User: What chemical problem does this site pose?

Model: Its helices and adjoining loop mix aromatic and aliphatic side chains with polar and charged ones, so a binder must cover greasy surface without stranding polar groups away from water. The target is an RNA polymerase sigma-70 region 2 domain-containing protein from unclassified Gemmatimonadota.

User: The target sequence is: MRTSEPCDTAGNPEVPDASLVARIATKRDRQALDLLYRRHGGALYDVALGIVPDPVEARRSVAWVFRQAWRTPALFGSTLVPVSAWLVELTRTDACARARNHRSNGNGQIRQAETSRDGVAQRRRAEP

The starting nanobody is: EVQLVESGGGLVQAGGSLRLSCVASGINIGDTPIAWYRQPPGNERDWVATILSTLISYADSVKGRFTVSRDNAKNTLYLQMNSLEPEDTATYYCWDHWHGIWGQGTLVTVSS

Structure prediction before any mutation:
Amino acid sequence: MRTSEPCDTAGNPEVPDASLVARIATKRDRQALDLLYRRHGGALYDVALGIVPDPVEARRSVAWVFRQAWRTPALFGSTLVPVSAWLVELTRTDACARARNHRSNGNGQIRQAETSRDGVAQRRRAEP
Amino acid sequence: EVQLVESGGGLVQAGGSLRLSCVASGINIGDTPIAWYRQPPGNERDWVATILSTLISYADSVKGRFTVSRDNAKNTLYLQMNSLEPEDTATYYCWDHWHGIWGQGTLVTVSS
């Protein structure tokens, strides 16, 4: 009964990452996002952790990257670079920014107002 | 407090060149994916190019004619546009992916 761990690899390697991104873009396909996460999330976490050695921050970096794949799949779609390479570079760049922010800041005050306020005053206007 | 300000647009004849600038404040431009988009009159915004770290991608319609570069010391993203065609007429925007912030745009008009 221990066949569930091949789920990651049986995350159906026949389906290319680019097809998953296209399904997110055209159909808002949540299952495609979940499959991308299952396929790549562990490796991205290891990348982030190597740059910002804090498991919470590393997990946040990976989560942020997949949130961006959901919000703006075009970043991953129309390139010569494989989706996986984009995911790695996004993770590296975000993790480096987190590490640099801690150094320059002396911190403990990070993340306060800057993330929560930008979306709070959303109107009920028609969405696009 | 994040702002993006585009400049460098104007009227140019077909075959000409322009360089657009996007100056950022409140972020370090080298630490975030930044993109150029354009909106032709009466149409939706179209992706033009993205730079992240050492990765640069271009839309097929501009590849070979447009070049993105970055000057981290000036916190500025550039779009060098060569061999301009009337179909390149659009308002050009830079976009900060992490913060969901657009600039105000700069209009490029290419006349024949």

How should I read the trials?

Model: Each trial makes substitutions in the incumbent, the best binder so far, and numbering runs sequentially along each chain. All structures and binding changes are computed, with none confirmed by measurement. The starting design has no reliable pose.

User: Is the I29→V, S57→G, G100→D variant a stronger binder than the start?

Model: Yes, it is predicted to be stronger and becomes the incumbent. A pose emerges, but binder G57 only grazes target S78 and W86, while V29 and D100 make no consistent contact. These contacts don't explain the gain.

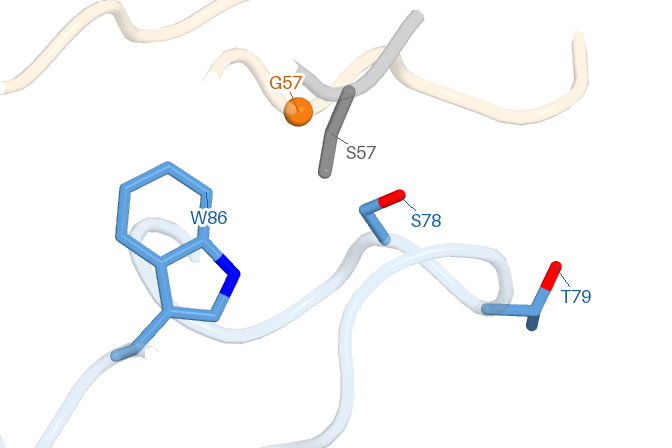
S57→G near target S78, T79 and W86, with the old side chain gray, the new orange and the target blue. Dashes in these pictures mark polar contacts in a single prediction; the discussion ignores those that don't recur across predictions.

User: Are T50→A and G57→L together beneficial, detrimental or neutral?

Model: Strongly detrimental, by prediction, with no dependable pose. Binder T50 rests on target L75 and W86 in the incumbent. Alanine may give up that packing, or leucine may crowd the space glycine leaves.

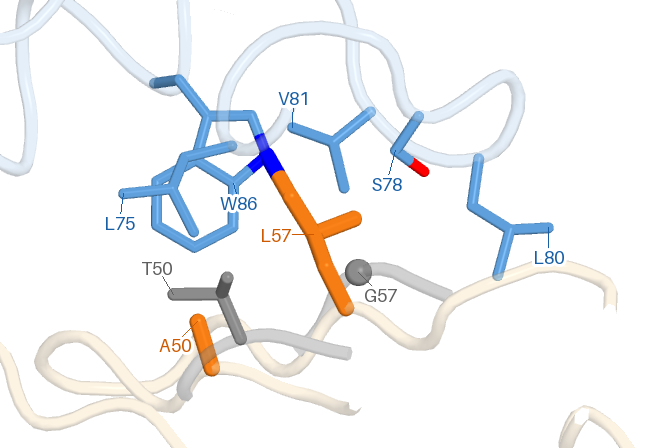
G57→L and T50→A near target L75, S78 and W86.

User: Is the T50→N, L55→V, I101→Q variant a poorer binder?

Model: Yes, it is predicted to be much poorer, and its pose is uncertain. Binder L55 covers target V81, A85, W86 and E89, which shorter valine may not span. Asparagine also makes position 50 more polar, while I101 has no steady contact to lose.

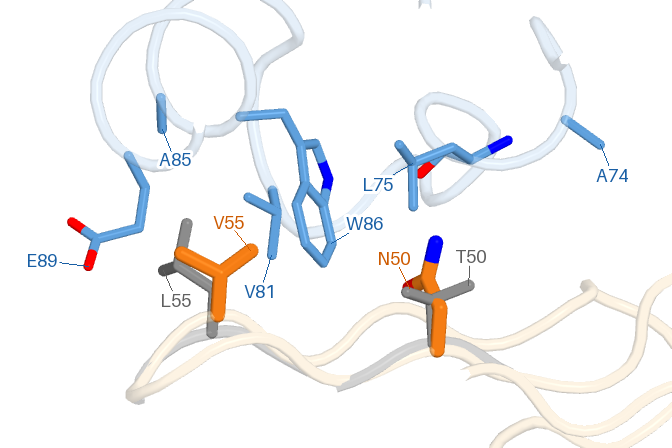
L55→V and T50→N overlaid on the incumbent's pose, near target L75, V81 and W86.

User: True or false: L52→G with D100→G binds less tightly.

Model: True, far less tightly in the prediction, with no reliable placement. Binder L52 lies against target W86, E89, L90 and T93, and glycine removes that whole side chain. This seems likelier to matter than losing D100, which makes no regular contact.

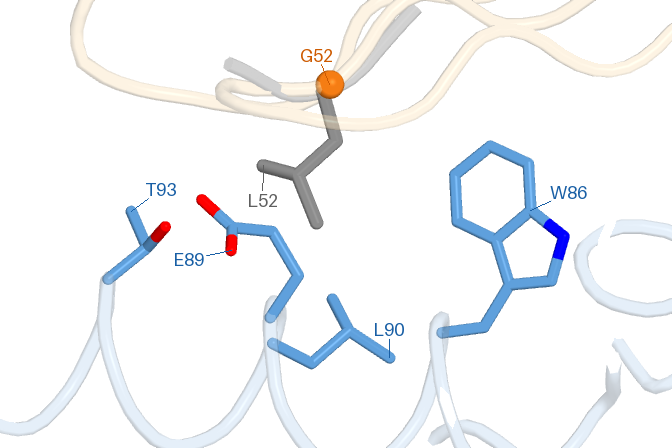
L52→G overlaid on the incumbent's pose, near target W86, E89, L90 and T93.

User: What happens to binding with L52→F and I101→N?

Model: It probably deteriorates, and the model cannot settle on a pose. Phenylalanine keeps binder position 52 hydrophobic, but a flat ring may fit poorly where branched leucine meets target W86 and L90. I101→N could also contribute.

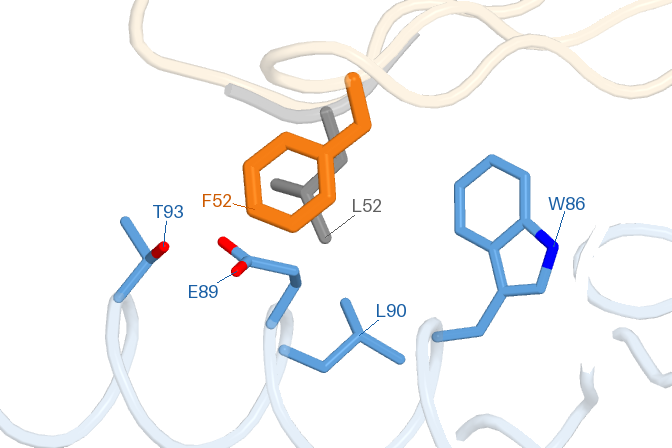
L52→F near target W86, E89, L90 and T93.

User: Does the D31→A, L52→G, D100→W variant bind more strongly?

Model: No, it is predicted to be weaker, without a clear pose. Binder D31 only brushes target T93 and R100, so removing leucine's packing is again the main suspect. Tryptophan at 100 does not make up the loss.

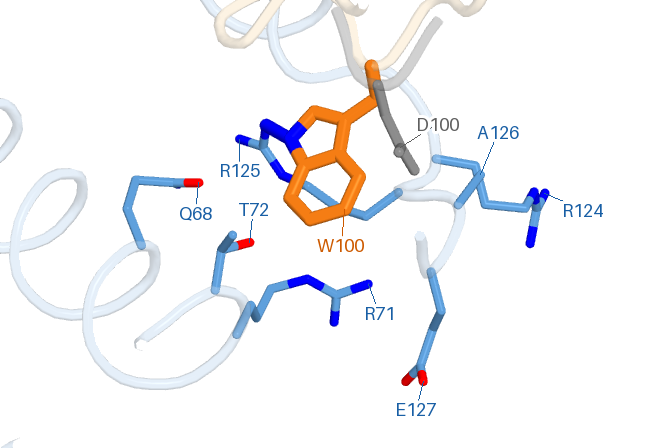
D100→W near target Q68, R71 and T72.

User: Which label fits P33→V, G57→V and W95→Y: beneficial, detrimental or neutral?

Model: Detrimental, as modelled, and the placement becomes unreliable. In the incumbent, binder P33 grazes target L90 and W95 packs against target T72. A smaller ring at 95 or added bulk at 57 could be responsible.

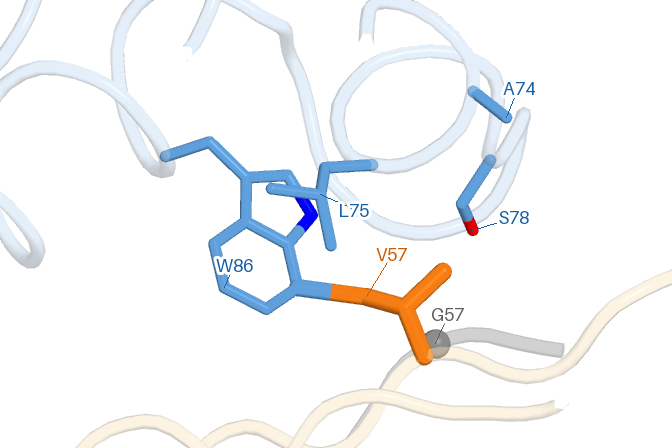
G57→V near target L75, S78 and W86.

User: Is H97→V with W98→M a poorer binder?

Model: No, it is predicted to be far better and becomes the incumbent. Binder H97 hydrogen-bonds to target Q68 and T72; valine gives up those bonds, keeps the contact with target L75 and adds W64. M98 retains tryptophan's partners, target W64, T93 and D94.

Elsewhere, binder W47 gains target L75, while binder Y58 packs against target L80 and forms a backbone hydrogen bond to S78. Smaller, nonpolar side chains may let the binder seat more closely, though neither substitution is isolated.

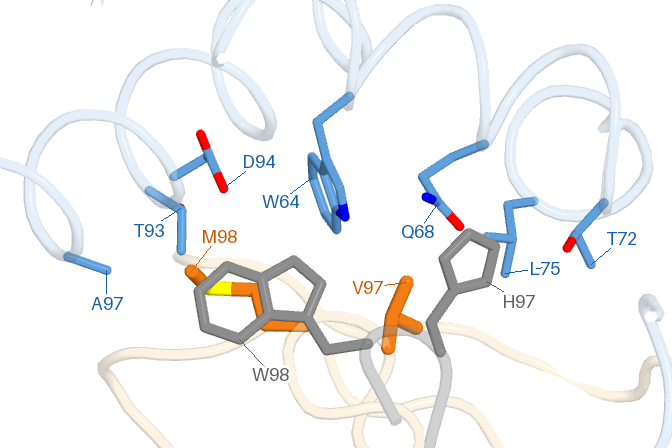
W98→M and H97→V near target W64, Q68, L75 and T93.

User: True or false: D31→R with P33→M binds less tightly.

Model: False; it is predicted to bind far more tightly, and both substitutions carry forward. Where binder P33 meets target L90 and T93, the long, flexible methionine reaches L75, W86 and L90, plausibly filling a hydrophobic gap. Binder S53 gains a hydrogen bond to target E89 and M98 gains target L90, although Y58 loses target L80 and V97 loses target W64.

Binder R31 replaces a slight touch on target T93 with a positive charge near target R100. That should repel, so it doesn't explain the gain.

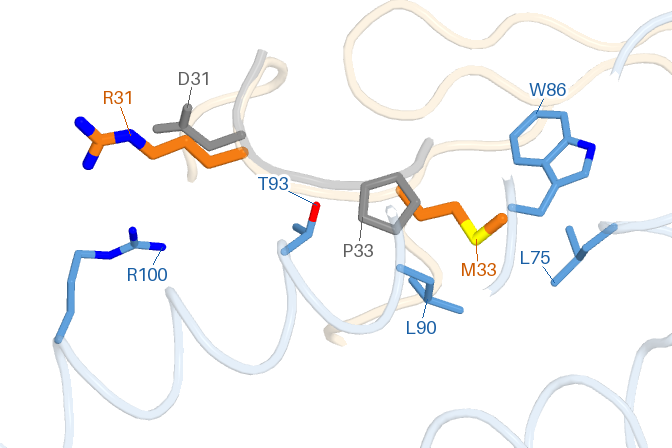
P33→M and D31→R near target L75, W86, L90 and R100.

User: What happens to binding with R31→D and M98→F?

Model: It probably deteriorates. Binder D31 removes the like-charge pairing but only skims target T93 and R100. F98 keeps methionine's partners, target W64, L90, T93 and D94. The contacts leave the decline unexplained.

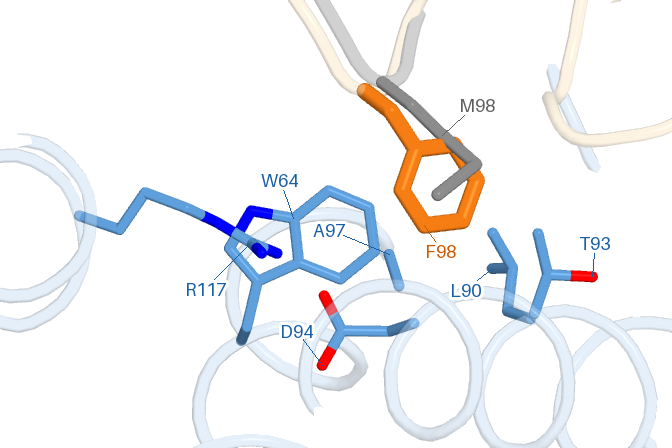
M98→F near target W64, L90, T93 and D94.

User: Is L52→Y with V97→F stronger than the incumbent?

Model: No, it is predicted to be much weaker, with no trustworthy pose. Both put rings where aliphatic side chains fit, binder L52 against target W86 and L90 and binder V97 against target L75. Either could cause crowding.

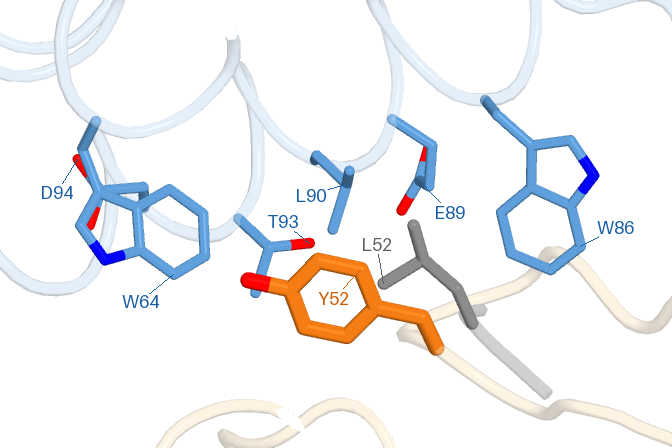
L52→Y near target W86, E89, L90 and T93.

User: Are L55→F, I56→T and V97→E beneficial, detrimental or neutral?

Model: Markedly detrimental, by prediction. Binder F55 keeps leucine's partners and position 56 stays peripheral, but E97 gives up target L75 and barely reaches Q68. The pose shifts, and binder M33 loses target L75 and W86. A carboxylate may suit this greasy spot poorly.

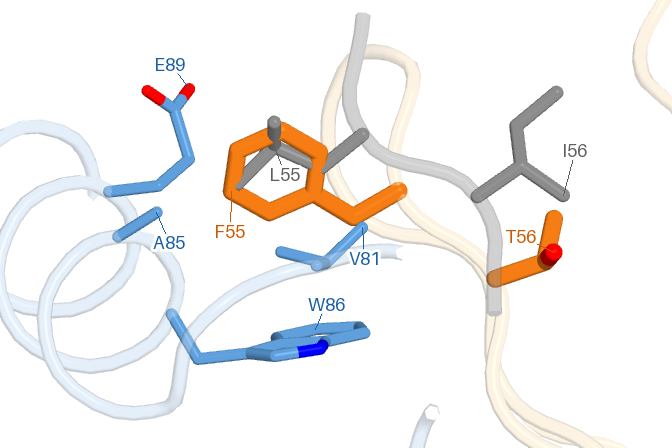
L55→F and I56→T near target V81, A85, W86 and E89.

User: Is T50→W with W95→Y a poorer binder?

Model: Yes, much poorer in the prediction. Binder W50 keeps target W86, adds L75 and V81, and hydrogen-bonds to the L75 backbone. However, Y95 loses tryptophan's packing on target T72 and L75, merely grazing R71, and binder L55 loses target W86. The new bulk may come at its neighbors' expense.

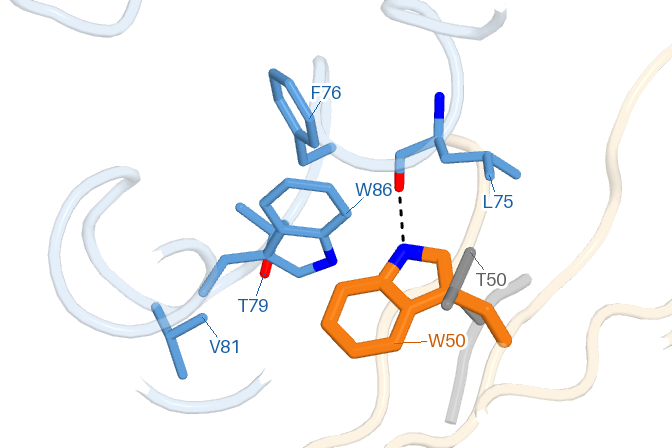
T50→W near target L75, V81 and W86.

User: True or false: R31→G with L52→W binds less tightly.

Model: True, the predicted loss is large and the pose unresolved. Glycine removes the binder's charge near target R100, but tryptophan may be too large for leucine's place between target W86 and T93.

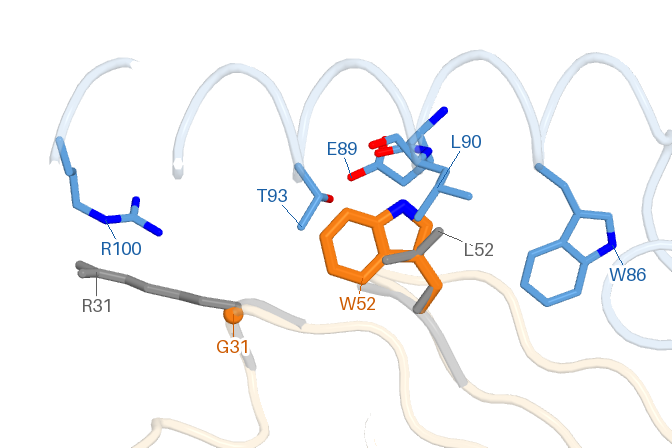
L52→W and R31→G overlaid on the incumbent's pose, near target W86, T93 and R100.

User: What do M33→Y and L55→W do to binding?

Model: It probably deteriorates sharply, with no convincing pose. Binder M33 and L55 both pack against target W86, and rigid rings may not fit around it as these flexible chains do.

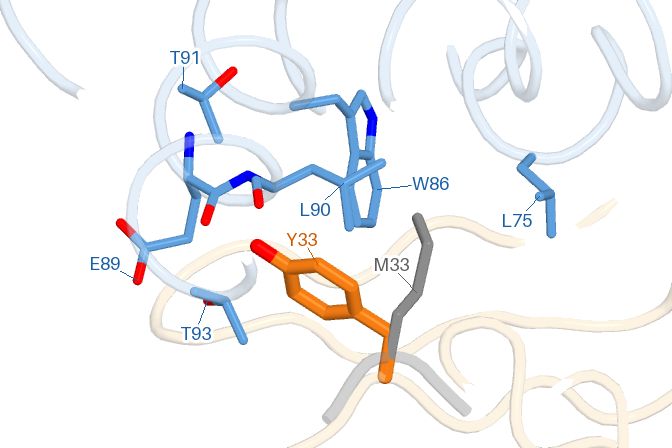
M33→Y overlaid on the incumbent's pose, near target L75, W86 and L90.

User: Is the R31→D, M33→V, M98→F variant stronger?

Model: No, it is predicted to be far weaker. Binder V33 keeps target L90 but loses L75 and W86, F98 lacks target L90, and binder S53 loses its bond to target E89. R31→D and M98→F cost less without M33→V, which suggests that methionine's reach matters.

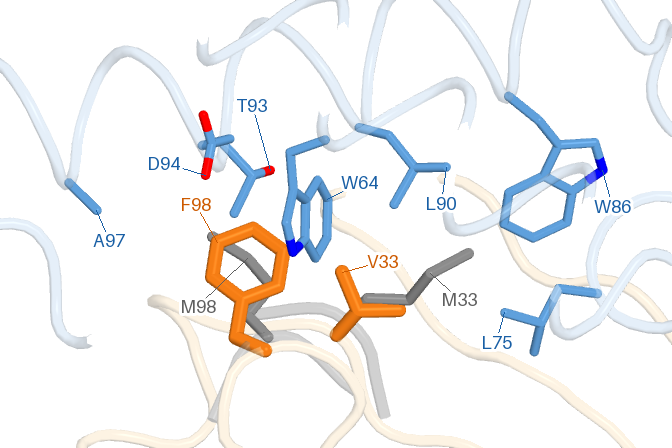
M98→F and M33→V near target W64, L75, W86 and L90.

User: Beneficial, detrimental or neutral: M33→I with L55→K?

Model: Heavily detrimental, as computed. Binder I33 keeps target L90 but trades L75 and W86 for W64 and T93. K55 lies against target E89 without a salt bridge and loses W86, while binder S53 loses its hydrogen bond. Uncovering target W86 is a plausible cause.

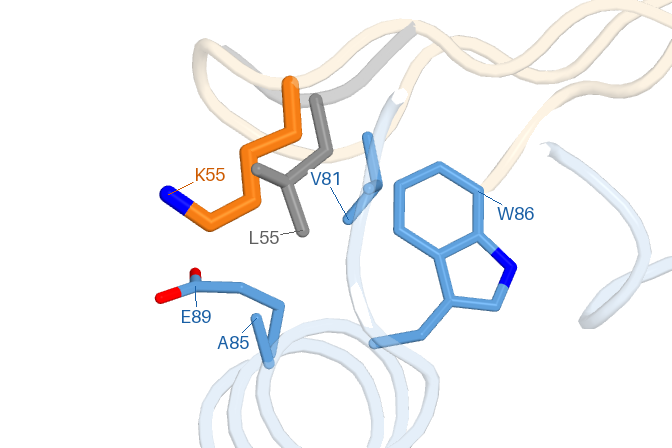
L55→K near target V81, A85, W86 and E89.

User: Is the A35→W, T50→M, L52→F variant poorer?

Model: Yes, it is expected to bind far more poorly, with no reliable pose. Binder A35 skims target L75, while T50 and L52 rest on target W86. Enlarging all three may overfill the interface.

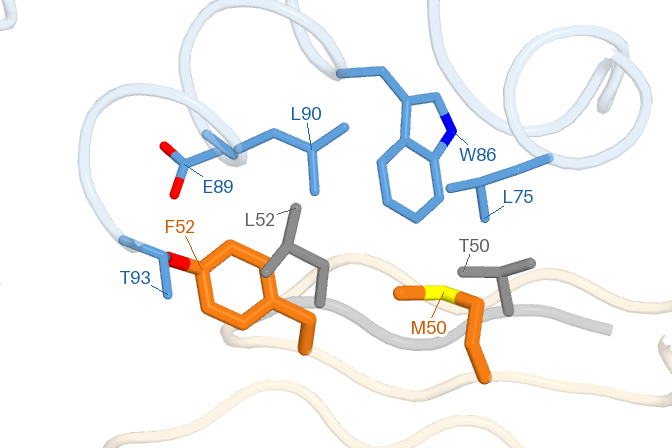
L52→F and T50→M near target L75, W86 and L90.

User: True or false: L52→S with G57→T binds less tightly.

Model: True, much less tightly by prediction. Binder S52 and T54 gain hydrogen bonds to target E89, and T57 bonds to target S78 and packs on W86. Yet position 52 loses target W86, L90 and T93, binder M33 loses target L75, and binder L55 loses target V81. Bonds that water could also supply seem not to repay that packing.

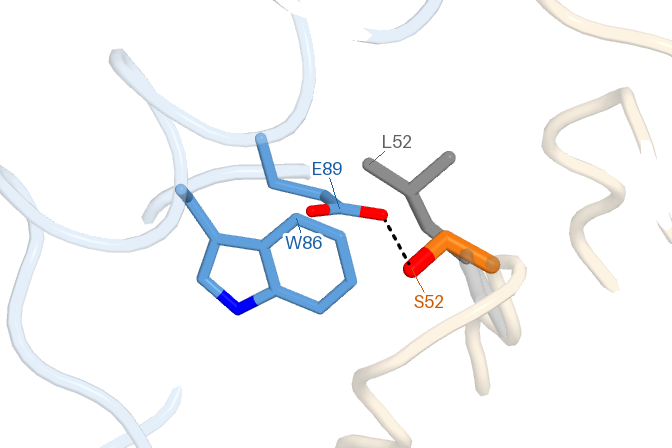
L52→S near target W86 and E89, with the incumbent overlaid on the variant's pose.

User: Which design comes out best?

Model: The one carrying I29→V, D31→R, P33→M, S57→G, H97→V, W98→M and G100→D, predicted to bind far better than the start, with a confidently modelled interface.

Its sequence is: EVQLVESGGGLVQAGGSLRLSCVASGINVGRTMIAWYRQPPGNERDWVATILSTLIGYADSVKGRFTVSRDNAKNTLYLQMNSLEPEDTATYYCWDVMHDIWGQGTLVTVSS

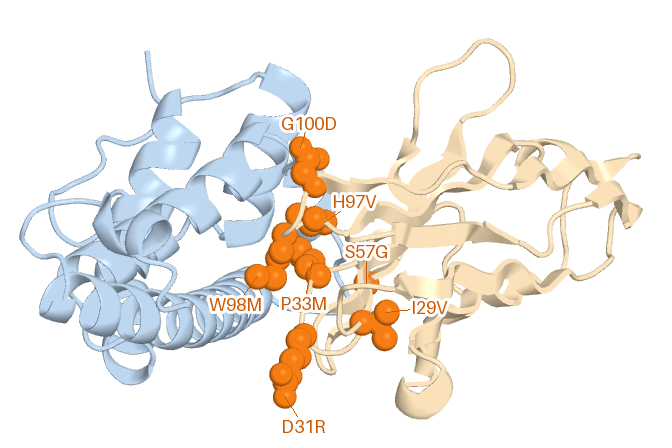
The final complex, with the target pale blue, the binder pale orange and side chains that differ from the start as orange spheres.

User: What does this target want from a binder?

Model: The predictions favor well-fitted nonpolar cover of target L75, W86 and L90. On the binder, that means long, flexible methionine at 33, leucine at 52 and 55, and compact threonine at 50. In CDR3 they favor tryptophan at 95 against target T72 and L75, valine at 97 against L75, and methionine at 98 across W64, L90, T93 and D94.

Around this core, binder S53, the Y58 backbone and K63 hydrogen-bond to target E89, S78 and T79 respectively, and binder W47 packs on target A74 and S78. Glycine is favored at 57, while the value of R31 remains unclear.

The predictions disfavor rings at binder positions 33, 52, 55 and 97, shorter side chains at 33 and 52, charges at 55 and 97, and trading core packing for hydrogen bonds. Because every trial combines substitutions, these preferences for individual positions are inferences.